# An antibody Fv against a bacterial PUA domain-containing protein

## The starting complex

The starting design was an antibody Fv modelled against a bacterial PUA domain-containing protein. The structures and outcomes described here are computational predictions, and none has been tested experimentally.

Target sequence: LKTKGSMMIDTGAVAALHLGKSLLSVGVTGIEGDFHKGDAICILNTDKHEIARGLTNYAASDAKKIMGHKSSAFENILGYGGCAEMIHRDDLVLHAGKKS

Starting design: VH: QVQLQESGPGLVKPSQTLSLTCTVSAYSMSDDDKWNWIRQHPGKGLEWIGYIIFGELTFYNPSLKSRVTISRDTSKNQFSLKLSSVTAADTAVYYCARSNLVSPDESWGQGTTLTVSS VL: DIQMTQSPSSLSASVGDRVTITCRASQNVIGNFAWYQQKPGKVPKPLIYSISFLQSGVPSRFSGSGSGTDFTLTISSLQPEDVATYFCHQSTNLPSTFGAGTKLELK

In silico complex, binder last:
């Protein structure tokens, strides 16, 4: 699975992913790469270690505008209504320890 | 309307453990909620103590980490704060608060004053 | 830790004045920035979330703005009921931190 970029997430978001929750934009602290909706991206913890991969609901430019914000603000920020999740849990694959 | 109510002692002696409980009413705890403890020192600003979320995951202010434990009991719709080895510096108004990962909804208790004194 | 520095620490203004309170963060704050109002003897009340969005029931004379490290709360026309201490707050990075507050008084 080739990735087109990465998202760095905070410790709370890391814990939430391990419990089977979707990645919310409020937990995203950094974005790298140029990607489109549906592209695969790496998800990095605060030490920049890859812990998961997933399919983004937002292109890089929109993701940068909404990162750190709650989904209730997205329409005001983006000018359109979109998914509440940055990456839906059904589109996430967690790495089990030392996978690849 | 979500209501939060702090309960606990008003006076604690130095070196003892402070124990507070927040009772949540008119609302069942959900996986999107953060259950916070915050304190306010006399005549000063606010200090976040920590919160607990789904899966009983806790996050603490590093300044208090070695002394703080937050827990919750969803069957009683309650969450609690324990702060060990208190000193006069821990005298403050202690608030419990609900915040939410998705919406701007936020609810605070009325606060309970703790005085640490011999 | 992200230190939040508010200025001024206190100010006096007359009814109808435009009031500006600033908050500077020691590191970039992304989205999870809020303002709280605390009237004397009362619990802090959420005022603005996500930098610029009013909490339910907050009068439109309040506004928030800013990005990066510099944030501003503005009251366009001060009313007597706005006498309070105002706190900024970030929760972008744990620990979440508050500014020391700005005490607003009537002249």
């Amino acid at each position: 699975l080739k990735t087109k970029g990465s998202m760095m997430i905070d410790t709370g978001a890391v814990a939430a992913l391990h419990l089977g929750k979707s990645l919310l934009s409020v937990g995203v602290t950094g974005i790298e790469g140029d990607f489109h909706k549906g592209d695969a991206i790496c998800i990095l913890n605060t030490d920049k270690h890859e812990i998961a991969r997933g399919l983004t609901n937002y292109a890089a430019s929109d993701a940068k505008k909404i990162m750190g914000h709650k989904s209730s603000a997205f329409e005001n920020i983006l000018g359109y209504g979109g998914c509440a999740e940055m990456i839906h849990r059904d589109d996430l694959v967690l790495h089990a320890g030392k996978k690849s | 309307q979500v209501q939060l109510q702090e309960s606990g002692p008003g006076l604690v002696k130095p070196s003892q453990t402070l124990s507070l409980t927040c009772t949540v009413s008119a609302y069942s705890m959900s996986d999107d909620d953060k259950w916070n403890w915050i304190r306010q020192h006399p005549g000063k600003g606010l200090e976040w103590i920590g919160y607990i979320i789904f899966g009983e995951l806790t996050f603490y202010n590093p300044s208090l980490k070695s002394r703080v434990t937050i827990s919750r009991d969803t069957s009683k719709n309650q969450f609690s704060l324990k702060l060990s080895s208190v000193t006069a510096a821990d005298t403050a108004v202690y608030y419990c608060a609900r915040s939410n990962l998705v919406s701007p909804d936020e609810s605070w208790g009325q606060g309970t004053t703790l005085t640490v004194s011999s | 830790d992200i230190q939040m520095t508010q200025s001024p620490s206190s100010l006096s203004a007359s009814v109808g004045d435009r009031v500006t309170i600033t908050c500077r963060a020691s590191q970039n704050v992304i989205g999870n920035f809020a303002w709280y109002q605390q009237k004397p003897g009362k619990v802090p009340k959420p005022l603005i979330y996500s930098i610029s969005f009013l909490q339910s029931g907050v009068p439109s004379r309040f506004s928030g703005s800013g990005s990066g490290t510099d944030f501003t709360l503005t009251i366009s026309s001060l009313q007597p009921e706005d006498v309070a201490t105002y706190f900024c707050h970030q929760s972008t990075n744990l620990p979440s931190t508050f500014g020391a507050g700005t005490k607003l008084e009537l002249k």

Residues are numbered sequentially along each chain. In CDR-H2, heavy-chain F54, L57 and F59 covered a helical patch formed by target G12, A15, A16 and L19. Heavy-chain D31 formed a salt bridge with target K21, and the CDR-H3 backbone hydrogen-bonded to target K70. Light-chain I30 and N32 met target V26, M67 and G68, while light-chain F53 rested on target A73, N76 and I77.

## CDR-H3, CDR-H1 and nearby light-chain positions

The first mutant changed S to G at heavy-chain position 103, where the backbone had hydrogen-bonded to target K70. The predicted hold on the target loosened, and the starting design remained the running best. No reliable pose emerged. Glycine retains the backbone atoms needed for that bond, so its added flexibility may have unsettled the loop.

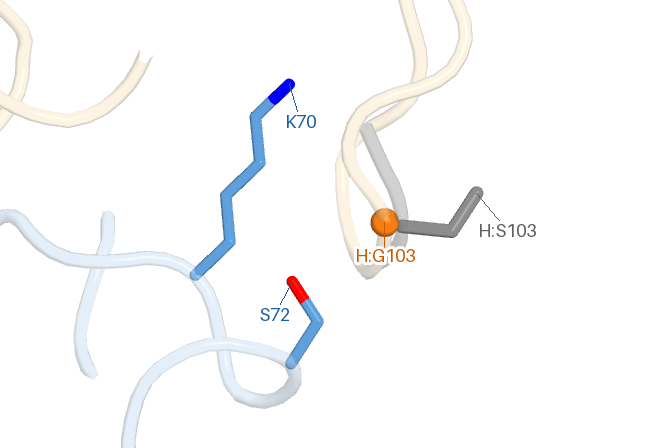
Heavy-chain S to G at position 103 near target K70 and S72, with the old side chain gray, the new one orange and target residues blue. In every panel, a dashed line is a polar contact in that particular model; some don't hold up in repeat predictions, and the text doesn't count them.

Heavy-chain S30, which had no stable target contact, was changed to R. This was a predicted improvement and became the running best. The arginine made no lasting contact either, but heavy-chain L101 now lay against target L24, and heavy-chain D31 lost its salt bridge. Any benefit was probably indirect.

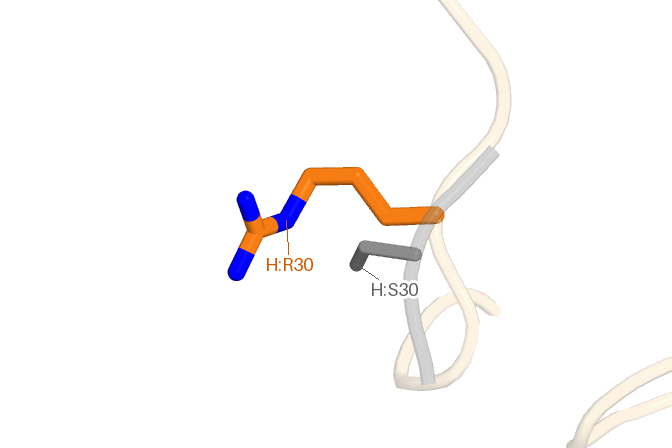
Heavy-chain S to R at position 30, with no target residue close enough to be drawn.

Light-chain framework residue Y49, which grazed target S72, was changed to F. Modelled binding held roughly steady, and the mutation was not kept. The phenylalanine brushed target S72 and A73, suggesting that the tyrosine hydroxyl had contributed little.

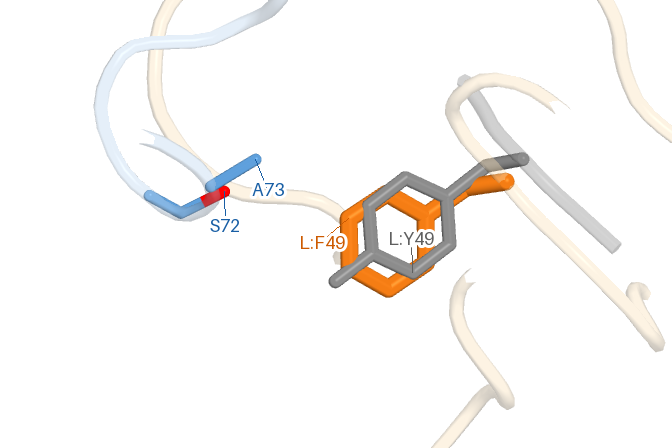
Light-chain Y to F at position 49, beside target S72 and A73.

The next mutation was S to P at light-chain position 91, a CDR-L3 site without stable target contact. Predicted binding worsened greatly, and the mutant was dropped. The complex could not be placed with confidence. Proline restricts the backbone and removes its amide hydrogen, which may have distorted the loop.

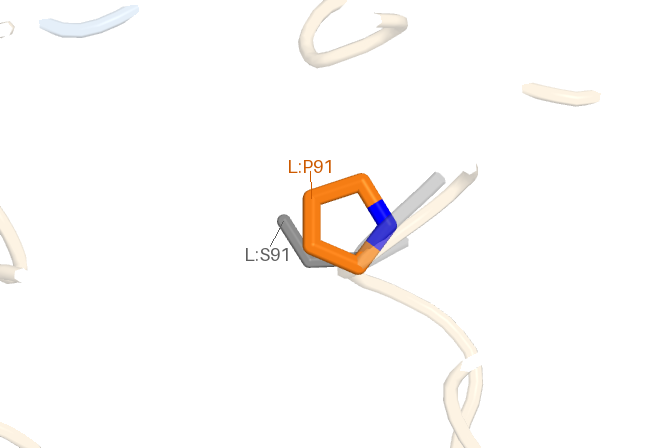
Light-chain S to P at position 91, with no target residue within drawing range.

One mutant combined D to E at heavy-chain position 32 with V to I at light-chain position 29, neither of which had engaged the target. Modelling suggested that the binder retained about the same affinity, and neither mutation was adopted. Both new residues stayed out of contact. The salt bridge between heavy-chain D31 and target K21 returned without evident benefit.

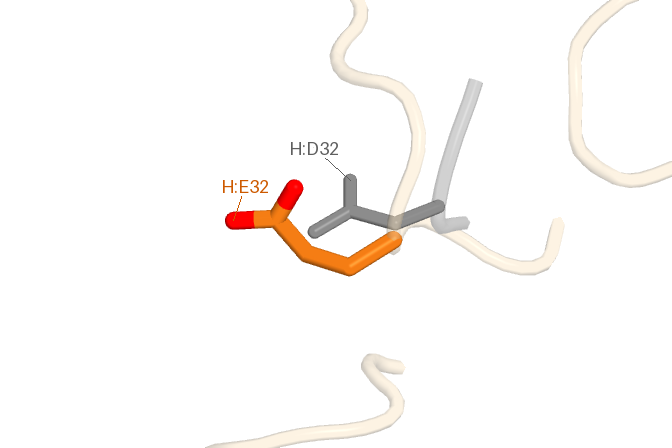
Heavy-chain D to E at position 32, with no target residue near enough to appear.

L to D at heavy-chain position 101 was paired with L to replace Y at light-chain position 49. The original leucine had lain against target L24, and the tyrosine had grazed target S72. The predicted hold loosened sharply, and the pair was discarded. No dependable pose was found. A carboxylate would be poorly suited to a hydrophobic contact, although losing the aromatic ring may also have mattered.

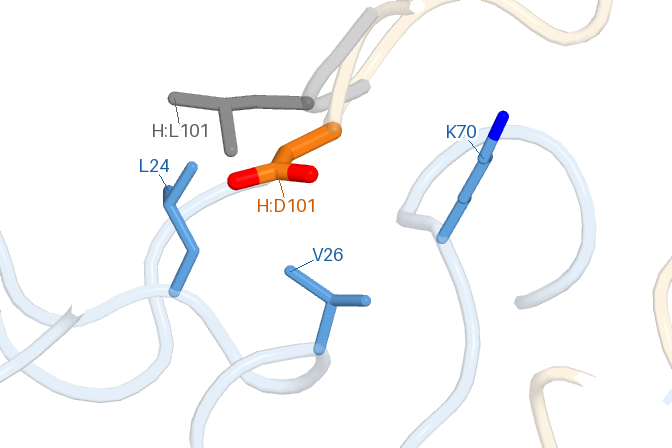
Heavy-chain L to D at position 101, near target L24, V26 and K70.

## CDR-L1 and the surrounding loops

Light-chain I30, which by then contacted target T29 and M67, was changed to V. The mutant was predicted to improve on the running best and replaced it. Valine kept both contacts and added target G68. Light-chain G31 gained a backbone-to-backbone hydrogen bond with target M67, and light-chain N32 settled against G68. The shorter side chain plausibly let CDR-L1 approach more closely.

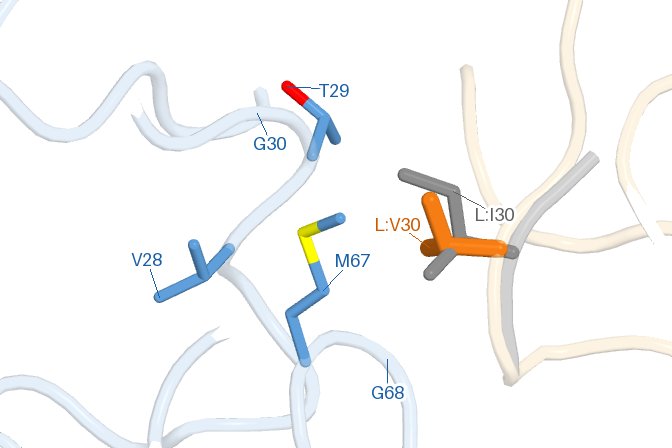
Light-chain I to V at position 30, beside target T29, M67 and G68.

L to D at heavy-chain position 101 was next combined with S to A at light-chain position 50. The leucine had contacted target L24, and the serine had lain against and hydrogen-bonded to target H69. Modelled binding dropped steeply, and neither mutation was kept. The aspartate sat against hydrophobic target L24 and V26, while the alanine, lacking a hydroxyl, only skimmed H69. CDR-L1 also lost its contact with target T29 and hydrogen bonds to target M67 and V26. Either mutation could have been responsible.

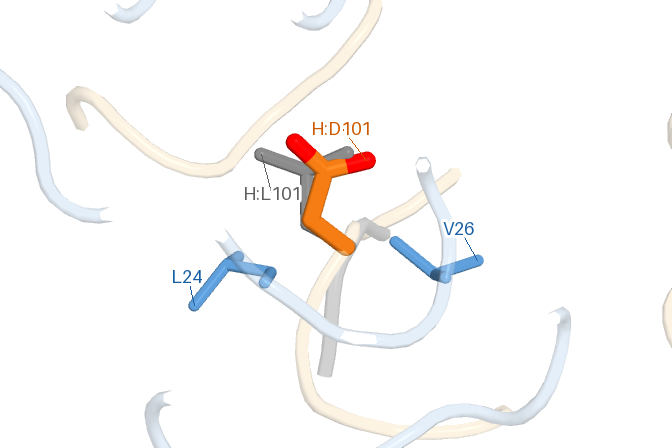
Heavy-chain L to D at position 101, beside target L24 and V26.

Heavy-chain F59, which covered target G12 and A15, was changed to S. Predicted binding worsened, so phenylalanine stayed. Serine made no stable contact, and light-chain V30 lost touch with target T29. Small residues leave a helix surface exposed, and serine was probably too short to cover it as the ring had.

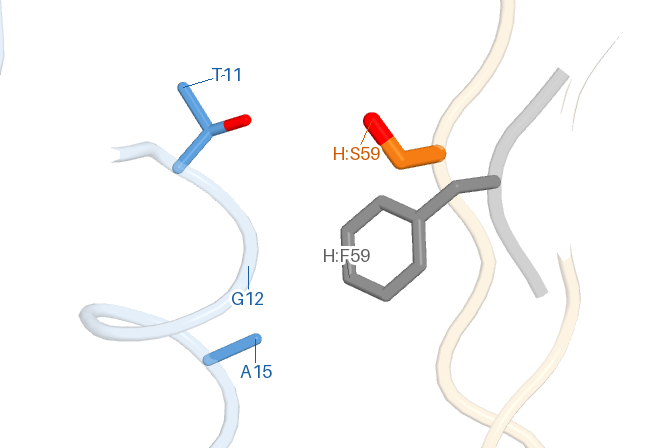
Heavy-chain F to S at position 59, near target T11, G12 and A15.

S to T at heavy-chain position 28 accompanied N to Q at light-chain position 93. The serine had lacked stable contacts, and the asparagine had just reached target T29. Modelling suggested that the binder gained affinity, and both mutations entered the running best. Neither new residue engaged the target, so the contacts did not explain the gain.

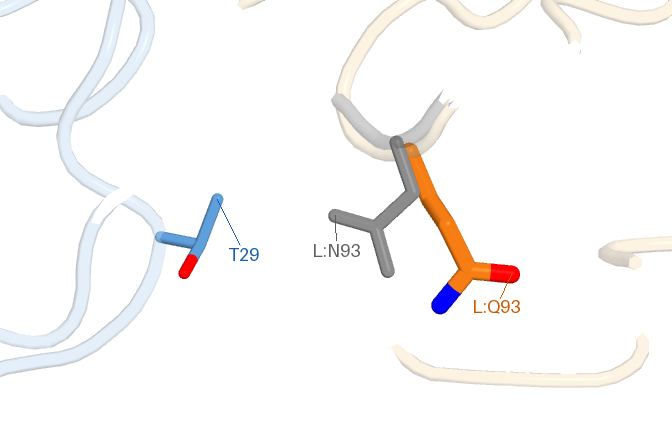
Light-chain N to Q at position 93, near target T29.

Light-chain S50, lying against target H69, was changed to Y. The predicted hold loosened greatly, and serine was retained. The mutant yielded no trustworthy pose, possibly because the ring could not fit where a small polar side chain had sat.

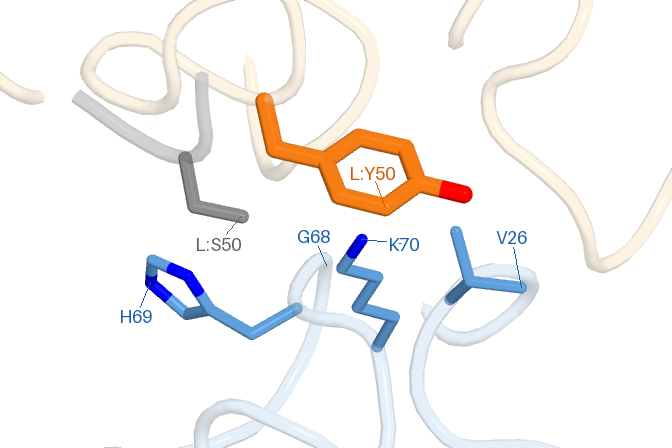
Light-chain S to Y at position 50, near target V26, G68, H69 and K70.

Another mutant carried V to G at light-chain position 30 and S to E at light-chain position 91. The valine had contacted target T29, M67 and G68, whereas the serine had no stable partner. The prediction was a large regression from the running best, which stood. Glycine lost the valine's contacts, light-chain G31 and N32 lost hydrogen bonds to target M67 and G68, and the glutamate grazed target D10. Lost packing and repulsion between the acids were both plausible causes.

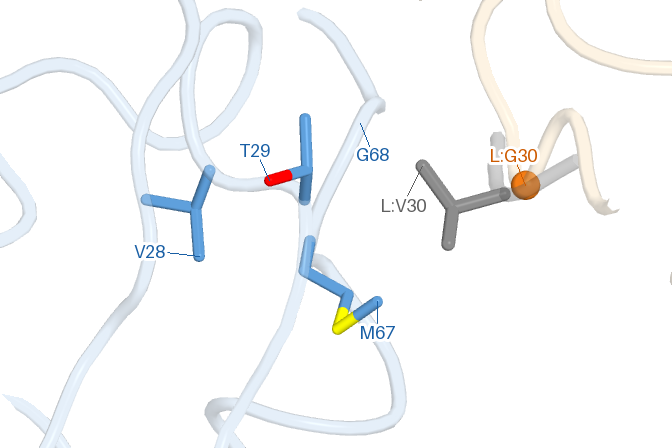
Light-chain V to G at position 30, near target T29, M67 and G68.

## The helical faces and the loops between them

F to Y at heavy-chain position 54 was combined with S to D at light-chain position 91. The phenylalanine had rested on target A16, L19 and K21, and the serine still lacked a stable contact. Modelled binding rose, and both mutations were carried forward. Tyrosine preserved the ring's contacts, aspartate stayed clear of the target, and heavy-chain L101 extended its contact to target V26. The gain could not be assigned to either mutation, but an acid at light-chain position 91 was evidently tolerable in the model.

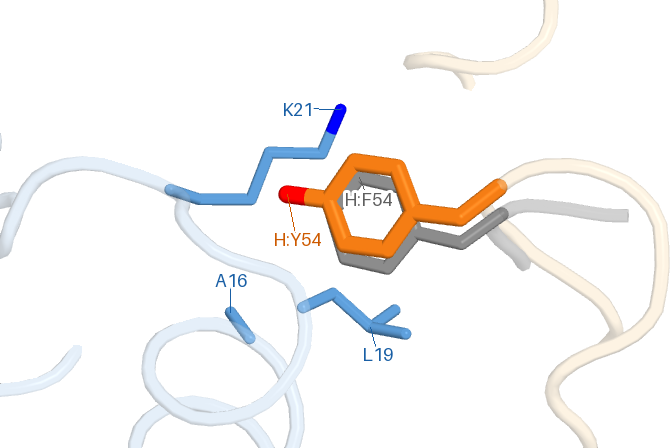
Heavy-chain F to Y at position 54, beside target A16, L19 and K21.

Two heavy-chain mutations followed, F to Y at position 59 and V to R at position 102. The phenylalanine had covered target G12 and A15, and the valine's backbone had hydrogen-bonded to target S72. Predicted binding worsened, and both were set aside. Tyrosine contacted target T11 and G12 but left A15. Arginine kept the backbone bonds, touched target L24 and formed a salt bridge with target E85. That ion pair may not have offset the shifted ring or the cost of partly burying a charge.

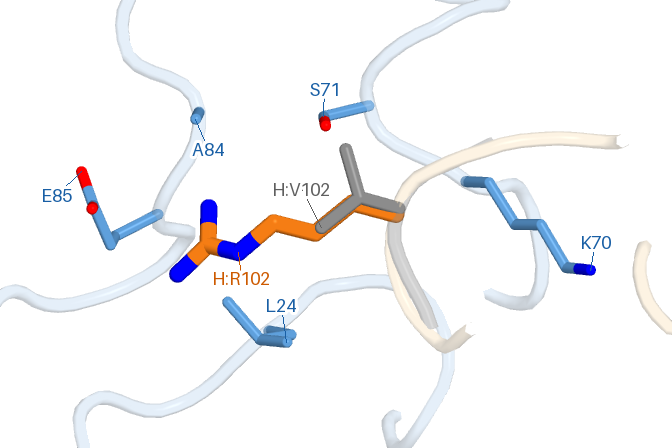
Heavy-chain V to R at position 102, near target L24, K70 and E85.

S to L at heavy-chain position 103 was paired with N to Q at light-chain position 32. The serine's backbone had bonded to target K70, and the asparagine had hydrogen-bonded to the backbone of target V26 and G68. Modelling suggested that the binder lost much of its affinity, and the pair was rejected. Leucine kept the K70 bond. Glutamine kept the V26 bond and the backbone pairing with G68, but lost the side-chain bond to G68. Contacts also disappeared between heavy-chain L101 and target V26, light-chain V30 and target T29, and light-chain G31 and target M67. The longer amide may have displaced CDR-L1, though an effect of the leucine could not be excluded.

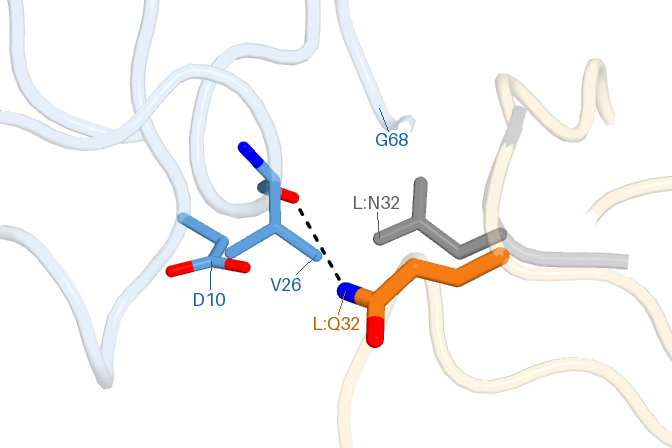
Light-chain N to Q at position 32, near target D10, V26 and G68.

Light-chain F53, then resting on target N76 and I77, was changed to L. The predicted hold tightened, and this mutant became the running best. Leucine contacted target A73 and N76 and no longer reached I77. A smaller, branched side chain may have fitted this helix face more closely.

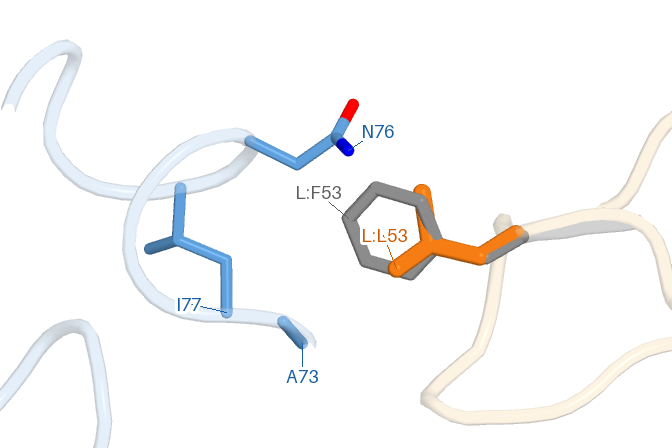
Light-chain F to L at position 53, beside target A73, N76 and I77.

L to I at heavy-chain position 101 was combined with S to R at light-chain position 50. The leucine had contacted target L24 and V26, and the serine had hydrogen-bonded to target H69. The mutant was predicted to fall far below the running best and was not adopted. The binder took a different pose, with isoleucine out of contact and arginine against target M67. Arginine's bulk may have forced the shift, although isoleucine's different branching could have contributed.

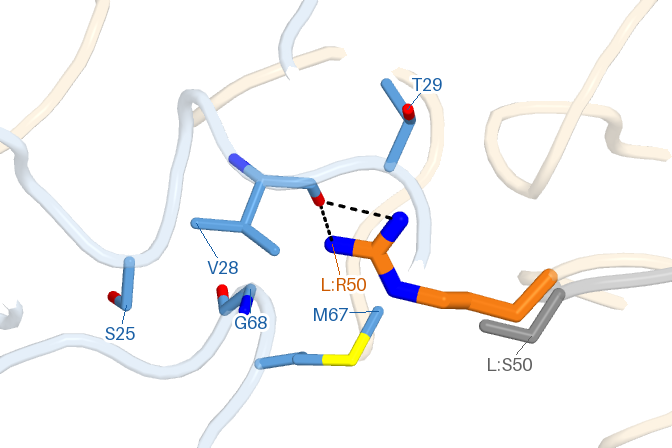
Light-chain S to R at position 50, with the old binder overlaid on the new pose near target V28, T29, M67 and G68.

## The final interface

The best design carried heavy-chain T28, R30 and Y54 and light-chain V30, L53, D91 and Q93. Its interface was modelled with confidence, and it was predicted to bind far better than the starting design.

Final design: VH: QVQLQESGPGLVKPSQTLSLTCTVSAYTMRDDDKWNWIRQHPGKGLEWIGYIIYGELTFYNPSLKSRVTISRDTSKNQFSLKLSSVTAADTAVYYCARSNLVSPDESWGQGTTLTVSS VL: DIQMTQSPSSLSASVGDRVTITCRASQNVVGNFAWYQQKPGKVPKPLIYSISLLQSGVPSRFSGSGSGTDFTLTISSLQPEDVATYFCHQDTQLPSTFGAGTKLELK

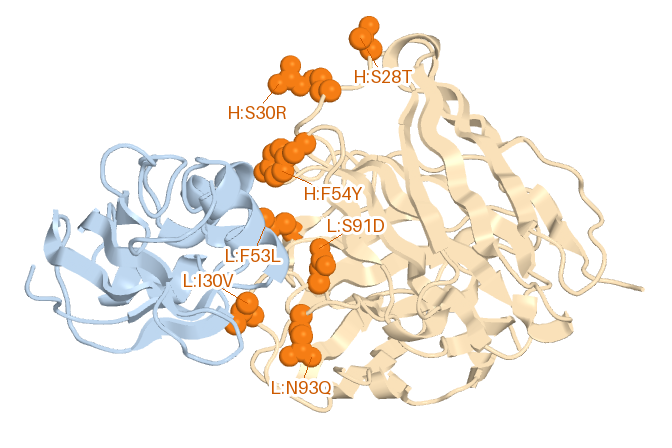
The final complex, with the target pale blue, the binder pale orange and side chains that differ from the start shown as orange spheres.

The predictions favored aromatic cover for the helix from target G12 to L19, with phenylalanine at heavy-chain position 59 and tyrosine or phenylalanine at 54. They favored leucine at heavy-chain 101 against target L24 and V26, although its replacements were only examined alongside other mutations. The neighboring CDR-H3 backbone bonded to target K70 and S72, with valine and serine retained at heavy-chain 102 and 103.

On the light chain, the predictions favored compact side chains: valine at 30 against target T29, M67 and G68, asparagine at 32 for hydrogen bonding to the target backbone, serine at 50 beside target H69, and leucine at 53 on target A73 and N76. They argued against bulk at light-chain 50, proline at light-chain 91, glycine at heavy-chain 103 and serine at heavy-chain 59. Less directly, they disfavored an acid at heavy-chain 101 and glycine at light-chain 30. Close packing and backbone hydrogen bonds appeared to matter more to this target than added salt bridges.